# Tuning a helical minibinder against RuvC

The target was the crossover junction endodeoxyribonuclease RuvC from Acinetobacter baumannii: MPLIIGIDPGSRLTGYGIIEKDGSKLRFVDAGTIRTETQEMPERLKRIFAGVERIVKFHGPTEAAVEQVFMAQNPDSALKLGQARGAAIAALVNLDLQVAEYTARQIKQSVVGYGAADKEQVQMMVMRLLNLTIKPQADAADALAAAICHAHASGSMSKLTVLNALGGMARGRSRSSSRRR

The starting design was a 74-residue minibinder: MLTPKEQYLKLRREAFAYFEGLIALVKALGEDGDQEKYAEYKQKSTELMKEAFKIARENGFSAAELQAFIEENQ

The site centred on a RuvC helix carrying Q121, M124, M125, M127 and R128, flanked by one loop containing Y114 and D118 and another running from N131 to K135. The binder laid F16, F19, M49 and F53 against the methionines, while its E20, E31 and K42 formed salt bridges with target R128, R105 and D118, respectively. Throughout, residues numbered above 100 belong to RuvC.

Nothing here was measured: the structures were predicted, and each outcome came from comparing how the modelled interfaces scored.

## Y8W and R12F

On the binder's first helix, Y8 and R12 hydrogen-bonded to the backbone of target T133 and L132, respectively. Changing them to tryptophan and phenylalanine gave a mutant that scored level with the starting design, which remained the running best.

W8 rested against T133, and F12 against M127 and T133. The added nonpolar contact may have offset the lost hydrogen bonds.

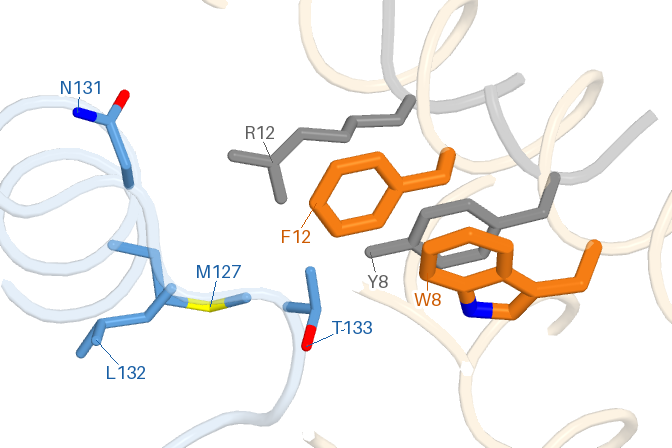
R12F and Y8W beside target M127, N131, L132 and T133, with old side chains gray, new ones orange and target residues blue. Dashes in these pictures mark polar contacts in a single prediction; some don't hold up in repeat predictions, and the text doesn't count them.

## R12F and I70E

Here the change at R12, which bonded to the L132 backbone, was paired with one in the third helix, where I70 grazed N131 and T133. The mutant scored far below the running best and was dropped.

It could not be placed reliably on RuvC, so there were no contacts to interpret. R12F had been tolerated alongside Y8W, which suggested trouble with I70E or with this particular combination.

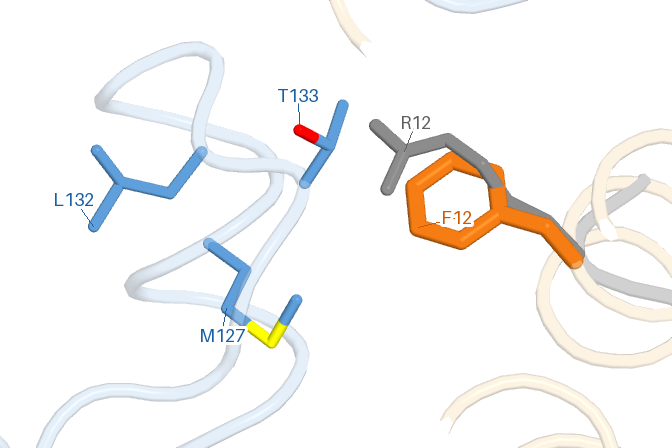
R12F with target M127, L132 and T133, the old binder overlaid on the new pose.

## Y8W and F19L

Binder Y8 bonded to the T133 backbone, while F19, farther along the first helix, lay against Q121, M124 and M125. Tryptophan and leucine at these positions were predicted to boost binding greatly, and the mutant became the running best.

W8 leaned on T133, and L19 kept hold of both methionines. A smaller aliphatic side chain may have fitted against them more easily than a rigid ring, although the two changes were not tested separately.

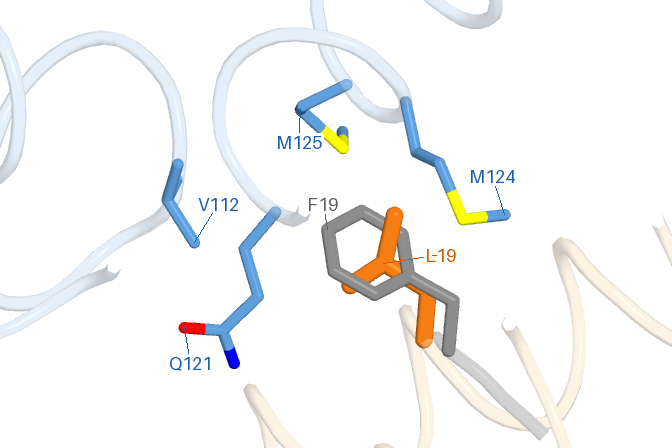
F19L among target V112, Q121, M124 and M125.

## F16E

F16, in the binder's first helix, covered M124, M127 and R128. With glutamate in its place, predicted binding was essentially unchanged, so the running best kept its phenylalanine.

E16 formed a salt bridge with R128 but gave up the methionines, and some neighbouring hydrophobic contacts also went. The charge pair plausibly repaid the lost packing.

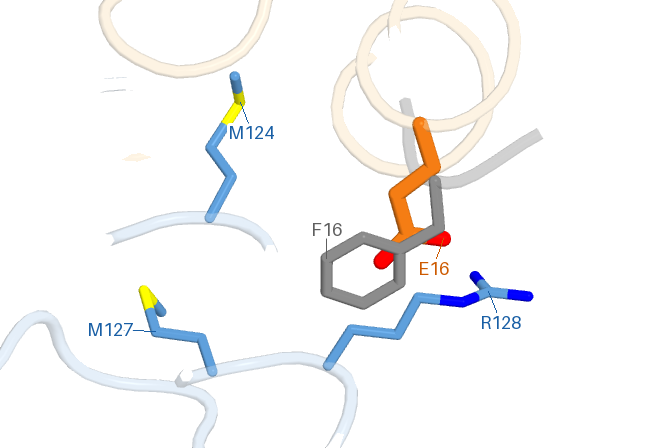
F16E facing target M124, M127 and R128.

## E31I

From a binder loop, E31 paired with R105, lay against Y114 and hydrogen-bonded to the G115 backbone. Isoleucine here was predicted to diminish binding and was not kept.

I31 touched Y114 and A116, but its hydrocarbon side chain could supply neither the salt bridge nor the hydrogen bond. Packing alone seemed a poor substitute at this polar edge.

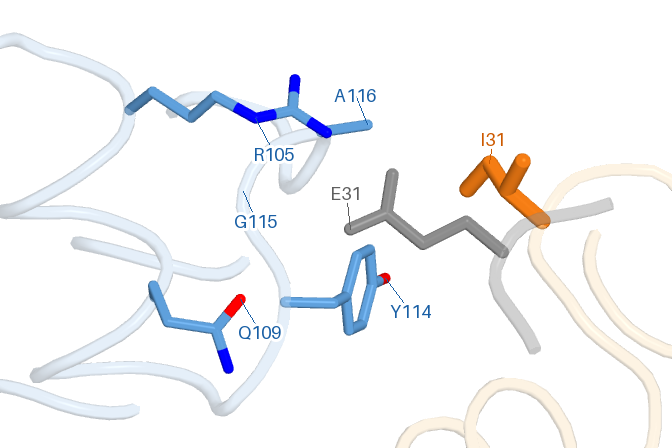
E31I near target R105, Q109, Y114, G115 and A116.

## A63N

In the running best, A63 on the third helix made only glancing contact with T133 and I134. The asparagine mutant scored slightly above that design and replaced it, carrying Y8W, F19L and A63N forward.

N63 hydrogen-bonded to T133. The small gain probably came from giving this target loop a polar partner with more reach than a methyl group.

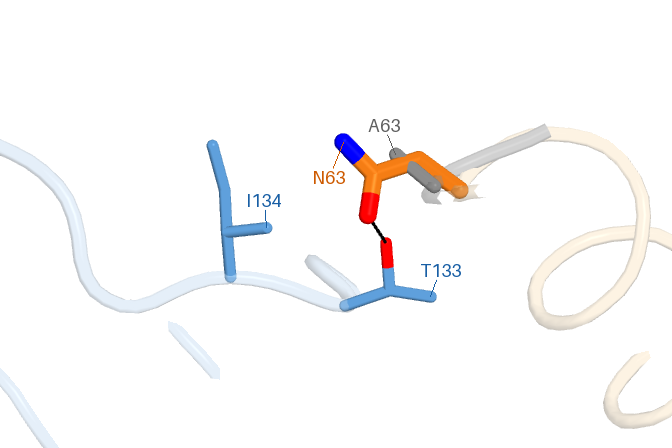
A63N next to target T133 and I134.

## R57K and I70E

R57, on the binder's second helix, had no consistent target partner, and I70 only brushed N131 and T133. Changed to lysine and glutamate, they gave a mutant that scored below the running best and was set aside.

K57 still had no partner, and E70 just reached T133. Among several shifts elsewhere, binder E31 lost R105 and Y114, so the cost may have been indirect.

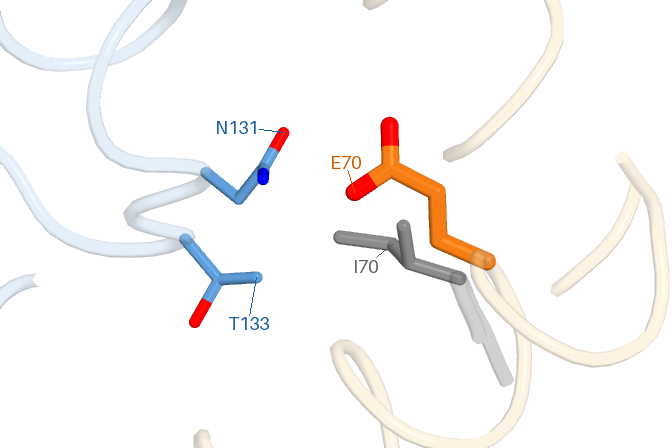
I70E alongside target N131 and T133.

## R12Q and K42S

These changes removed positive charges facing both target loops: R12 bonded to the L132 backbone, and K42, on the second helix, paired with D118 and touched Q121. Together they were predicted to diminish binding severely, and neither was kept.

No dependable bound arrangement emerged. Releasing both loops at once may have left the binder poorly anchored, but the share due to each change was unknown.

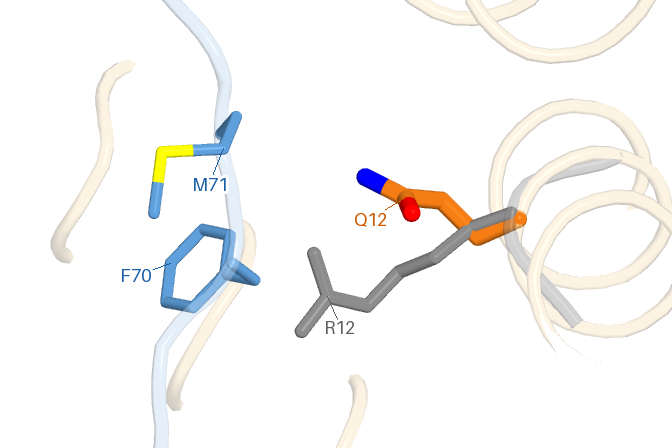
R12Q with target F70 and M71, the old binder superimposed on the new pose.

## F53W and L66S

F53, on the binder's second helix, nestled against M127, I134 and K135, while L66 on the third met T133. Enlarging the first to tryptophan and shrinking the second to serine produced a mutant that scored far below the running best, which stood.

W53 retained M127 and K135 but not I134, and S66 hydrogen-bonded to T133. Binder F16 and M49 both came away from M127. The bulkier ring may have crowded that patch, or the leucine's packing may have been missed.

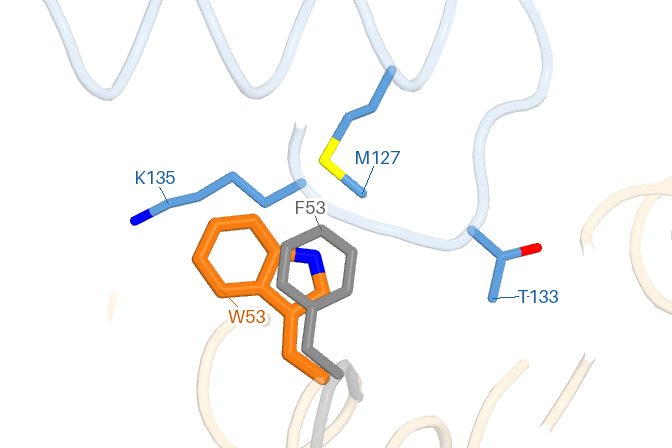
F53W with target M127, T133 and K135, the old binder overlaid on the new pose.

## R12Q and K42N

Glutamine again replaced R12, the partner of the L132 backbone, while asparagine replaced K42, the partner of D118 and Q121. Predicted binding diminished sharply, leaving the running best in place.

The binder's position was too uncertain to read contacts from. Like serine, asparagine is short and neutral and cannot form a salt bridge with D118, but both mutants shared R12Q, so position 42 could not be blamed alone.

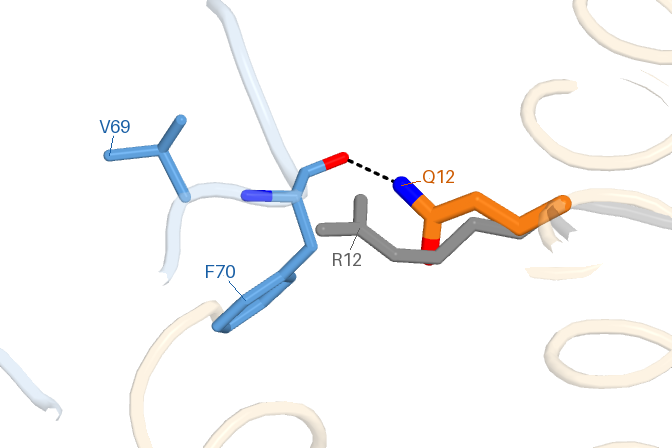
R12Q with target V69 and F70, the old binder superimposed on the new pose.

## L19F and N63A

Binder L19 touched Q121, M124 and M125, and N63 bonded to T133. Reverting both left Y8W as the only difference from the start. This mutant scored below the running best, so leucine and asparagine stayed.

F19 met the same residues as leucine, while A63 touched I134 and bonded to T133 through its own backbone. Elsewhere, binder I23 lost V112 and E31 lost R105, perhaps reflecting a shifted fit. W8 alone apparently could not deliver the whole gain made so far.

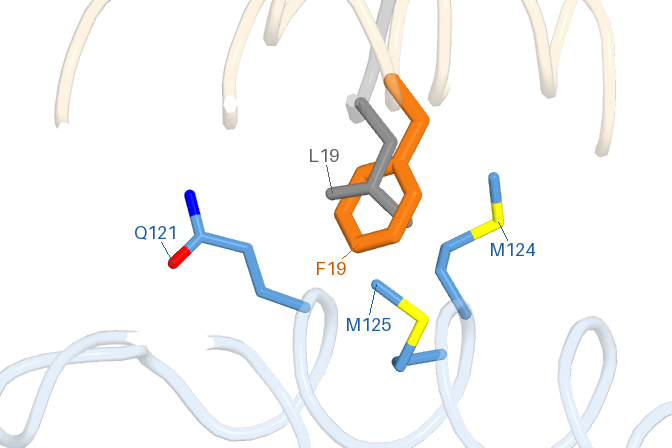
L19F against target Q121, M124 and M125.

## I70E

This time I70, on the fringe of N131 and T133, became glutamate with no accompanying change. That was predicted to diminish binding greatly, and the mutant was discarded.

E70 hardly engaged T133. Although some contacts appeared elsewhere, binder N63 lost its bond to T133, F16 left M124 and L19 left Q121. The charge may have unsettled how this design sat on RuvC. The contacts did not explain why the loss had been milder with R57K present.

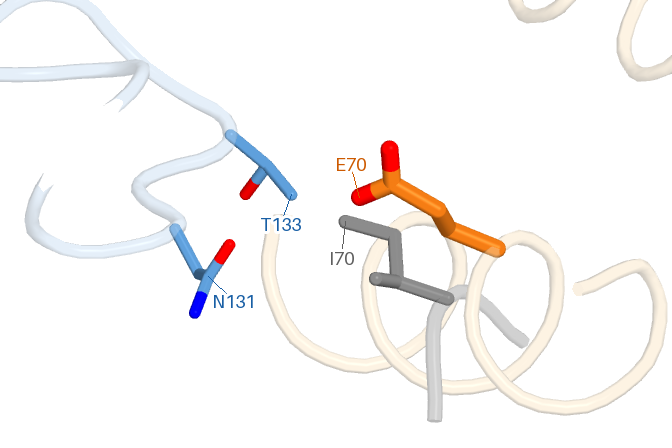
I70E near target N131 and T133.

## F53Q and I70E

The same change at I70, which skimmed N131 and T133, now came with glutamine in place of F53, the ring lying on M127, I134 and K135. The pair scored above the running best, and both changes were carried forward.

Q53 hydrogen-bonded to the backbone of T133 and K135 and still lay along K135, while E70 remained peripheral. Since I70E alone had done so poorly, F53Q accounted for the recovery in this background, probably because its amide satisfied the loop's backbone groups as a phenyl ring could not. Whether E70 contributed anything beside Q53 was untested.

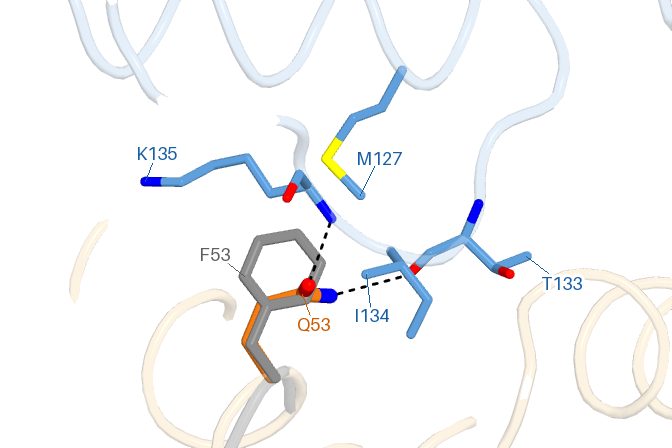
F53Q with target M127, T133, I134 and K135, the old binder overlaid on the new pose.

## W8Y and Q35P

Binder W8, resting on T133, returned to tyrosine, and Q35, a second-helix residue with no lasting target contact, became proline. The mutant scored about even with the running best and was not adopted.

Y8 both touched T133 and bonded to its backbone, while P35 stayed clear of the interface. Binder E31 lost its partners as Y38 gained hydrogen bonds to Y114 and Q121, so the shifts may have cancelled out.

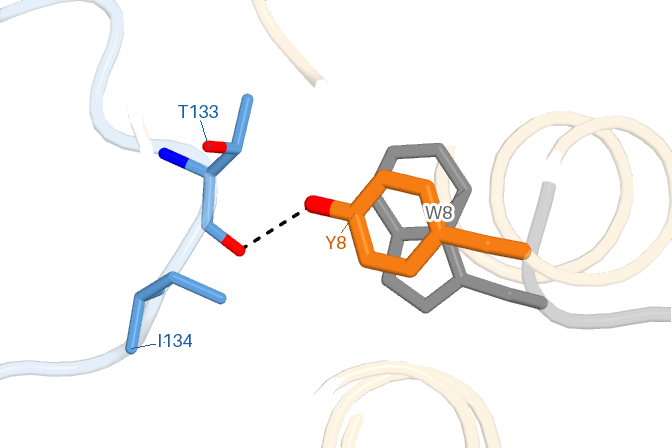
W8Y beside target T133 and I134.

## E31Y and K42F

Binder E31 engaged R105, Y114 and G115, and K42 by now reached Y114, the A116 backbone, D118 and Q121. Making both aromatic was predicted to diminish binding by a wide margin, and the running best held.

The mutant had no trustworthy placement on RuvC. It likely suffered from exchanging a network of charge pairs and hydrogen bonds for bulky rings, though neither change was isolated.

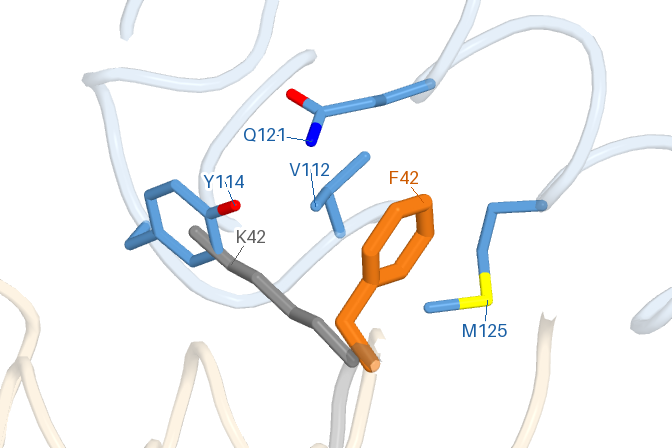
K42F with target V112, Y114, Q121 and M125, the old binder superimposed on the new pose.

## The final design and what RuvC asked of it

The best design overall carried Y8W, F19L, F53Q, A63N and I70E, and scored far above the start with a confidently predicted interface: MLTPKEQWLKLRREAFAYLEGLIALVKALGEDGDQEKYAEYKQKSTELMKEAQKIARENGFSNAELQAFEEENQ

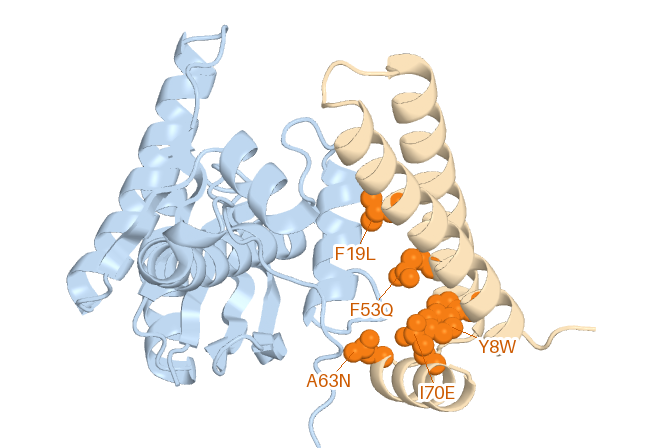
The whole final complex, with RuvC pale blue, the binder pale orange and side chains that differ from the start as orange spheres.

The predictions favored a hydrophobic centre with polar anchors on either side. In the centre, binder F16, L19 and M49 covered M124 and its neighbours, with leucine at 19 in all the highest-scoring designs. Position 16 also accepted a glutamate that paired with R128, the partner of binder E20.

Around the Y114 loop, the predictions favored an acid at binder position 31 for R105 and a lysine at 42 for D118, with nonpolar L22, I23 and V26 covering Y114 and V112. Along the T133 loop, they favored hydrogen-bonding side chains: glutamine at 53, asparagine at 63 by a slight margin, and arginine at 12, where phenylalanine was tolerated alongside W8. Either tryptophan or tyrosine served at 8.

They disfavored isoleucine at 31, replacing K42 together with R12 or E31, and combining a larger ring at 53 with serine at 66. Glutamate at 70, despite scarcely touching RuvC, accompanied weaker predicted binding whenever Q53 was absent.